Biochemist: The target is the ribonuclease VapC, and the binder is a nanobody.

Target sequence: MGEGFLIDTNILIYYLADAMPEEELPKVEEILRKSFNVSIITKIEFLGWKGHTLEGFEKSKELISFAHVIPLTDEIADIAIELRRKVKVKLPDAVIAATALRHNLTLVTKNVKDFEKIEGLRIYNPFEKVDKRC

Starting nanobody: EVQLQASGGGLVQPGGSLRLSCAASGITGRLFSMSWYRQAPGKQREVVATIFIFGFINYQDSVEGRFTISRDMAKNTVYLQMNSLKPEDTAVYFCNAELYFGEKSSYWGQGTQVTVSS

A model of the two together, with the target as the first chain:
């Protein structure tokens, strides 16, 4: 049984644009293969992007069909409410964080700054280790 | 320019095996999928097996359990291991690559003949 992950919208975009750090790519690919969980917010953000061509939108719909899309339940909403009362966090991010907390998932995101003040939230940032080794 | 090079076809007896390979070059983006299609004489081209981004796989019902699609990510090469071949598997086999982004996102290789003769 492996650690479970929740994928943020920007990670999907960076991966699809072939912009992930090469050193972290094997780990990111394993996560996407084994633990492709997304918040309903991520589904909306990813599929709702105005820049999709018709073909790109259809491929994106098929891609999301492989994901476990976690709905905004009353339980998740309650956690998001508590988070927004404790820290300054935008509504979409609060729902994403609450989704990860409710399901005990590690959030995969580049935007550590947006989430770092949220107690109990585990974060994996594939871009943190961009420094090259000598 | 994306180019696909398919190989591995041939003549085999029923129950035999073949392994097709398809190497993609000139890829300038993220592959969404690589697929094998086949076309028998007088029939429409049909999908046989697809390997998608993140490793998800679909098979045509008639080949599931007999054929295995796999991918070498480092070489952008897809393979089709065809076991327990039957006369009805006789066709020209084509590989296809779909890019996630791009104005032209679908690319086809040259066909390779597979003949299963009783």
């Amino acid at each position: 049984m492996g650690e479970g992950f929740l994928i943020d919208t920007n990670i999907l975009i960076y991966y699809l644009a072939d912009a992930m750090p090469e050193e972290e790519l094997p780990k990111v690919e394993e996560i996407l293969r084994k633990s492709f969980n997304v918040s309903i917010i991520t589904k909306i953000e990813f599929l709702g992007w105005k820049g999709h061509t018709l073909e790109g939108f259809e491929k994106s719909k098929e891609l999301i069909s492989f994901a476990h899309v976690i709905p905004l339940t009353d339980e998740i909403a309650d956690i998001a409410i508590e988070l927004r009362r404790k820290v300054k966090v935008k509504l979409p991010d609060a729902v994403i964080a609450a989704t990860a907390l409710r399901h005990n998932l590690t959030l995969v995101t580049k935007n550590v700054k947006d989430f770092e003040k949220i107690e109990g939230l585990r974060i994996y940032n594939p871009f943190e280790k961009v420094d090259k080794r000598c | 320019e994306v180019q696909l090079q398919a190989s591995g076809g041939g003549l085999v007896q029923p129950g035999g095996s073949l392994r097709l390979s398809c190497a993609a070059s000139g890829i300038t983006g993220r592959l969404f999928s690589m697929s094998w299609y086949r076309q028998a004489p007088g029939k429409q081209r049909e999908v046989v097996a697809t390997i998608f981004i993140f490793g998800f796989i679909n098979y045509q019902d008639s080949v599931e359990g007999r054929f295995t699609i796999s991918r070498d990510m480092a070489k952008n090469t897809v393979y089709l291991q065809m076991n327990s071949l039957k006369p009805e598997d006789t066709a020209v086999y084509f590989c296809n690559a779909e890019l996630y982004f791009g104005e032209k996102s679908s690319y086809w290789g040259q066909g390779t003949q597979v003949t299963v003769s009783s």

What does the site look like?

Structural biologist: It is mostly helical. A hydrophobic patch including target Y15, L16, L32, F36, L63 and F66 lies among charged residues such as D18, E29, R33, K59 and E62. Numbering runs sequentially along each chain, without an antibody scheme. Every structure and binding effect here is computed, not measured.

Biochemist: Is the nanobody's F54->E variant a predicted improvement or a regression?

Structural biologist: A large regression. F54, in CDR2, rests among target Y15, L32, F36 and L63, and with glutamate there is no reliable docking arrangement. Burying a charge in that hydrophobic pocket is probably too costly.

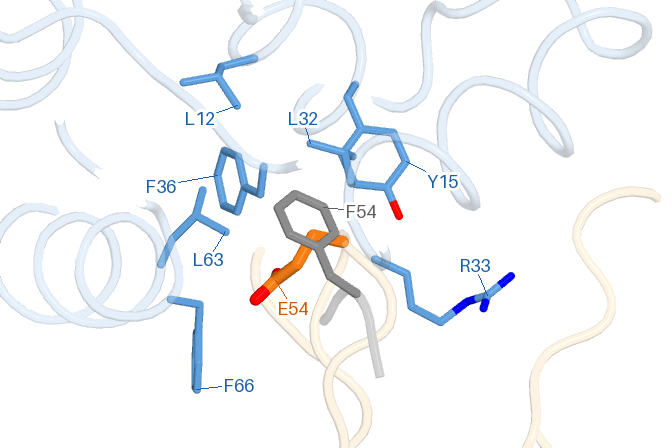
F54->E near target Y15, L32, F36 and L63, with the old side chain gray, the new one orange and target residues blue. Only one of the repeated predictions is pictured each time, with dashes for its possible hydrogen bonds; the text goes by what most predictions agree on, which may be fewer bonds.

Biochemist: Can F32->V, in CDR1, be regarded as beneficial?

Structural biologist: No, it is predicted to be highly detrimental. The ring lies against target K59 and E62, and the valine variant finds no convincing pose. Valine is also hydrophobic, but presumably too short to cover the same surface.

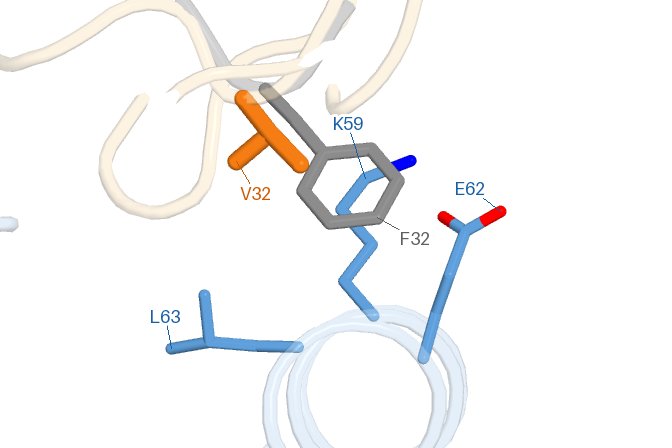
F32->V beside target K59, E62 and L63.

Biochemist: Which way, if any, would G55->D move binding?

Structural biologist: Upward, in the prediction. This CDR2 glycine has no lasting contact, while aspartate forms a salt bridge with target R33. That likely outweighs a new, unfavorable approach of binder E98 to target E55. This variant becomes the parent, the design that further mutations build on.

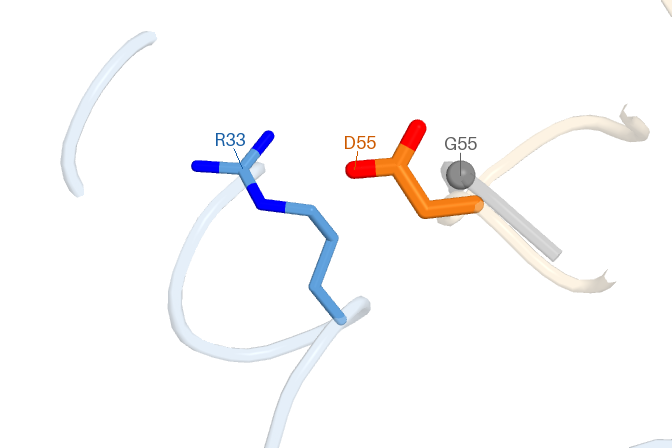
G55->D beside target R33.

Biochemist: Is R30->D something I'd regret ordering?

Structural biologist: Probably; predicted binding gets far worse. This CDR1 arginine touches target Y15 and L16, hydrogen-bonds to the Y15 backbone and forms salt bridges with D18 and E29. Aspartate leaves the pose uncertain, plausibly because it faces those acids with their own charge.

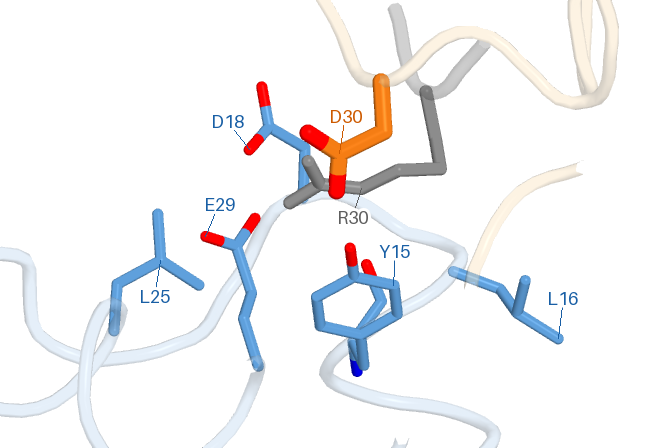
R30->D, laid onto the earlier design's pose, near target Y15, L16, D18 and E29.

Biochemist: What affinity change is expected for Y100->K, in CDR3?

Structural biologist: A decrease. Tyrosine contacts target L16 and K59 and hydrogen-bonds to S60. Lysine keeps L16 and S60 and adds hydrogen bonds to target H52 and the G56 backbone, but leaves K59. Salt bridges from binder D55 to target R33 and binder E98 to target K59 also disappear. The new bonds apparently cannot repay those losses.

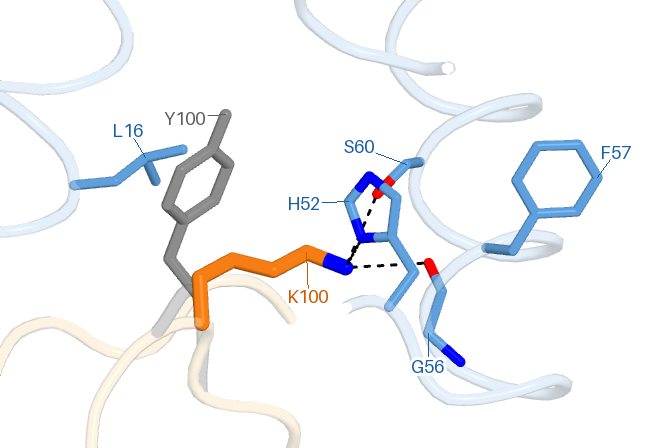
Y100->K near target L16, H52, G56 and S60, with the old binder laid onto the new pose.

Biochemist: Does S105->G improve on the parent or fall behind?

Structural biologist: Neither; predicted binding is on par. This CDR3 serine hydrogen-bonds to target E55 and K59, and glycine gives that up. Binder E98 loses both its salt bridge to K59 and its unfavorable proximity to E55, so the effects may cancel. Serine stays.

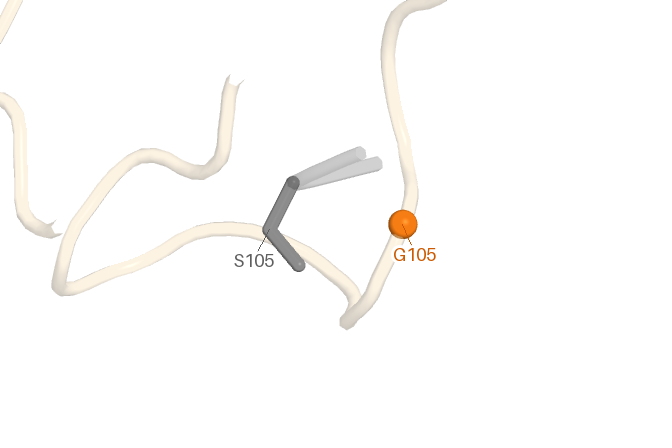
S105->G, with the old binder laid onto the new pose and no target residue close enough to draw.

Biochemist: Would R30->H help engage the target?

Structural biologist: No, it is computed to be detrimental. Histidine keeps the bond to the target's Y15 backbone and hydrogen-bonds to Y15 and D18, but loses the L16 contact and the salt bridges to D18 and E29. Shorter and mostly neutral, it seems a poor substitute for a long cation.

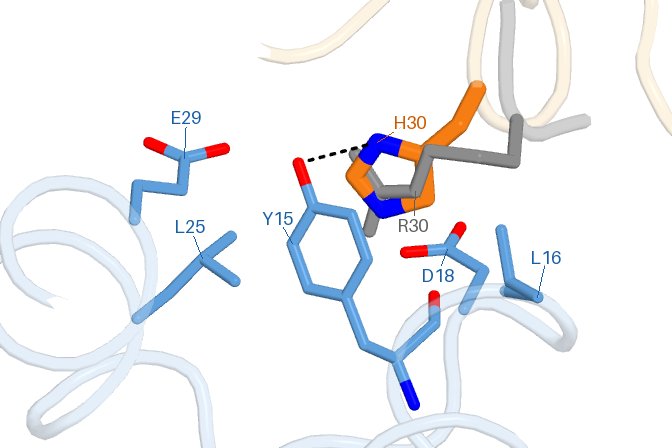
R30->H near target Y15, L16, D18 and E29.

Biochemist: In what direction would D55->W shift binding?

Structural biologist: Downward, as modelled. Tryptophan leans against target R33, where aspartate makes a salt bridge. Aromatic rings can pair well with arginine, but here the opposite charge appears more useful.

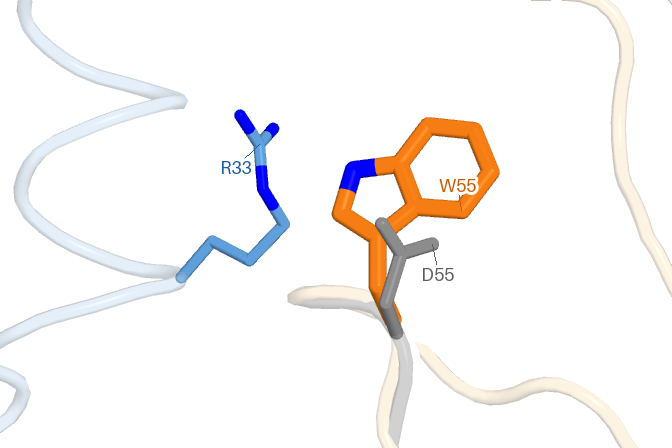
D55->W beside target R33.

Biochemist: Would I regret ordering F54->Y?

Structural biologist: Very likely; expected binding drops sharply. The parent's phenylalanine nestles among target Y15, L32, R33, F36 and L63, whereas the tyrosine variant cannot be placed with confidence. Its added hydroxyl may point into the pocket without room or a hydrogen-bonding partner.

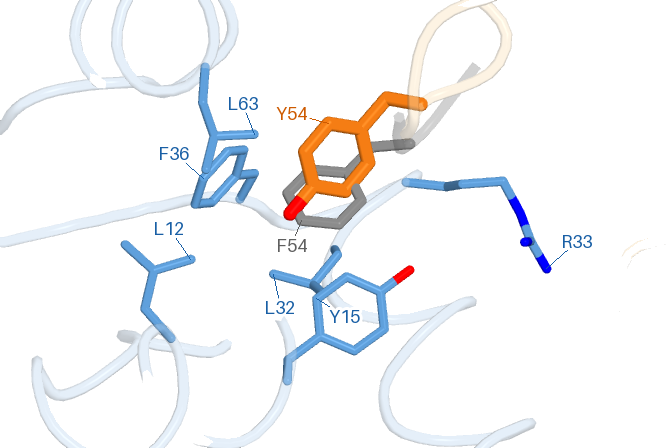
F54->Y among target Y15, L32, R33, F36 and L63.

Biochemist: What is the expected affinity change for F56->Y, in CDR2?

Structural biologist: None to speak of. Phenylalanine touches target F36 and F66. Tyrosine keeps F66 and hydrogen-bonds to its backbone but loses F36, which looks like an even trade. The parent keeps phenylalanine.

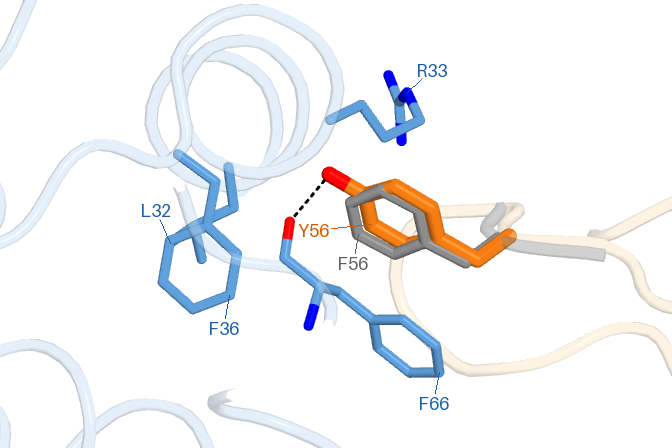
F56->Y near target F36 and F66.

Biochemist: Is F54->W a step forward or back?

Structural biologist: A predicted step forward. Tryptophan retains phenylalanine's contacts, reaches target L12 and hydrogen-bonds to Y15. The indole probably fills the pocket better while its polar NH finds a partner. Nearby, binder F32 and I53 gain target L63 and binder N58 meets target F66, although I53 leaves Y15 and binder R30 loses its bridge to target E29. This is the new parent.

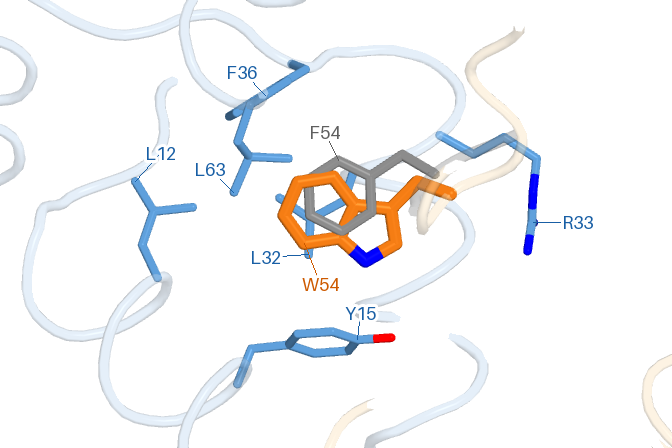
F54->W among target L12, Y15, L32, R33, F36 and L63.

Biochemist: Can I57->P, in CDR2, be counted as beneficial?

Structural biologist: No, the prediction is that it hurts. Isoleucine only grazes target F66, and proline makes no persistent contact. Binder R30 regains target E29, but binder F32, N58 and E98 lose contact with target L63, F66 and K59, respectively. Proline's constrained backbone may disturb how the loops sit.

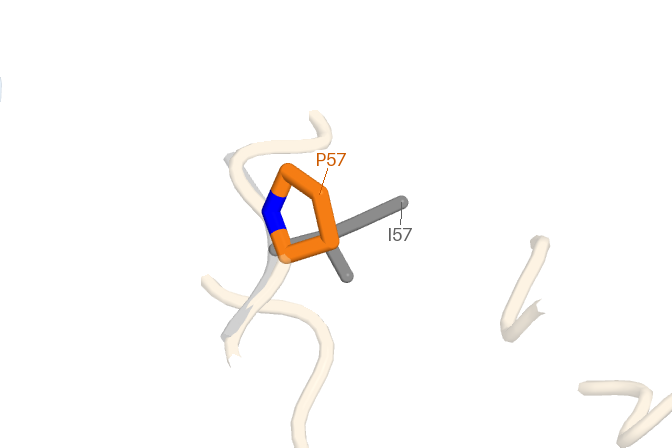
I57->P, with no target residue close enough to draw.

Biochemist: Where would N58->R take binding?

Structural biologist: Upward, by the computation. This CDR2 asparagine touches only target F66. Arginine keeps that contact, runs alongside E62 to form a salt bridge and hydrogen-bonds to S65. Its length and charge seem well matched to this acidic edge of the patch. The mutation joins the parent.

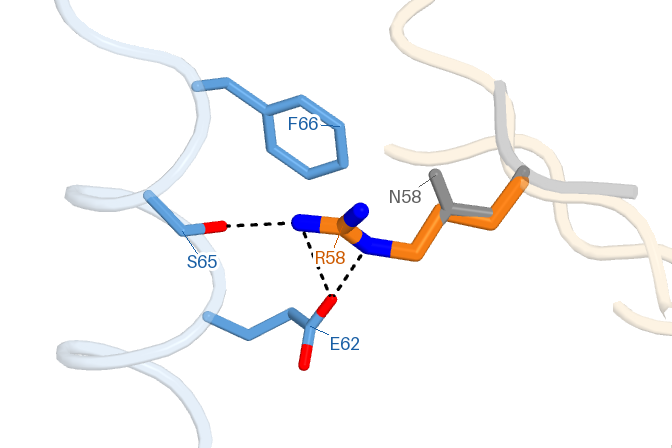
N58->R near target E62, S65 and F66.

Biochemist: Would G29->E, in CDR1, be an order to regret?

Structural biologist: Not really; predicted binding is about the same. Glycine just brushes target D18, and glutamate has no steady partner, perhaps because it faces solvent. Binder R30 loses its contact with target L16 at no evident cost. Glycine stays.

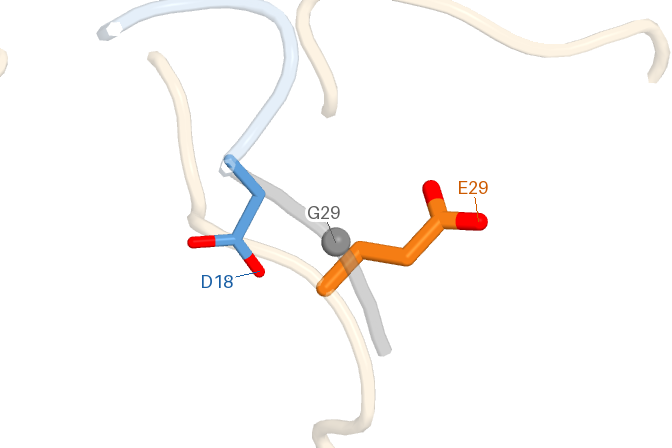
G29->E near target D18.

Biochemist: And what should I expect for affinity with F32->R?

Structural biologist: A large predicted decrease. Phenylalanine now lies against target K59 and L63. Arginine keeps K59 and forms a salt bridge with E62 but abandons L63. Binder I53 also trades L63 for Y15, and binder R58 loses its bridge to E62. The arginines may compete for that glutamate while hydrophobic coverage suffers.

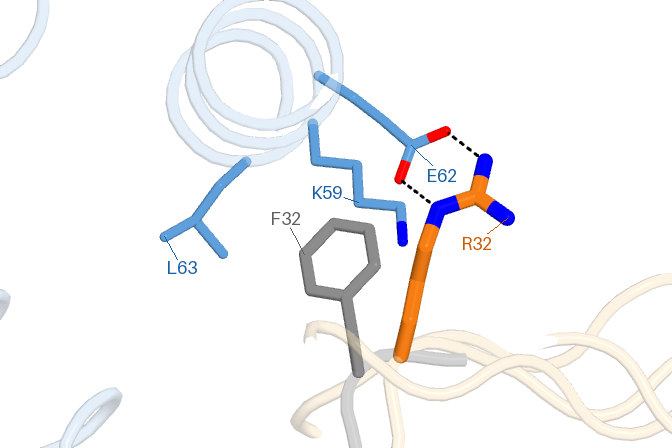
F32->R beside target K59, E62 and L63.

Biochemist: Which design comes out best overall?

Structural biologist: The one carrying F54->W/G55->D/N58->R, predicted to bind far better than the start, with a confidently modelled interface.

Final nanobody: EVQLQASGGGLVQPGGSLRLSCAASGITGRLFSMSWYRQAPGKQREVVATIFIWDFIRYQDSVEGRFTISRDMAKNTVYLQMNSLKPEDTAVYFCNAELYFGEKSSYWGQGTQVTVSS

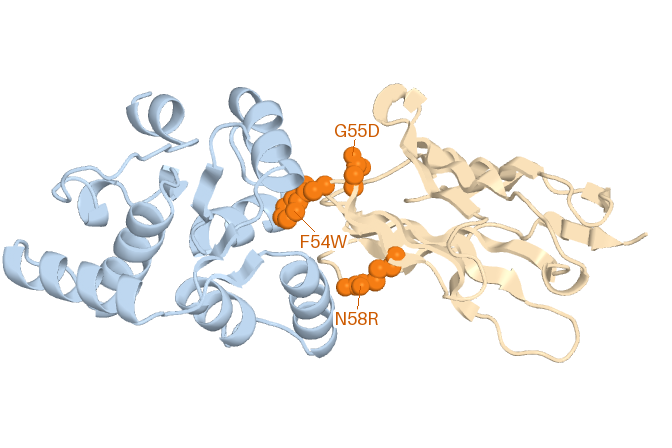
The final complex, with the target pale blue, the binder pale orange and side chains that differ from the start as orange spheres.

Biochemist: So what does this target want from a binder?

Structural biologist: The predictions favor an aromatic core with matching charges around it. Binder position 54 does best with tryptophan, in the pocket of target Y15, L32, F36 and L63, and position 32 with phenylalanine against K59 and L63. Binder Y100 is preferred to lysine beside target L16 and K59. Binder F52 and F56 cover target F66, and F101 covers L16, though neither F52 nor F101 is varied here.

Around that core, the predictions favor arginine at binder 30 for target D18 and E29, and arginine at 58 for target E62. Aspartate is favored at 55, near target R33, although its salt bridge is not a steady feature of the final model. Binder positions 29, 56 and 105 tolerate the substitutions tried, without benefit.

They argue against glutamate or tyrosine at binder 54, a small or charged residue at 32, losing the positive charge at 30, and proline at 57. A new salt bridge or hydrogen bond is no predicted gain when it displaces contacts that already hold the interface together.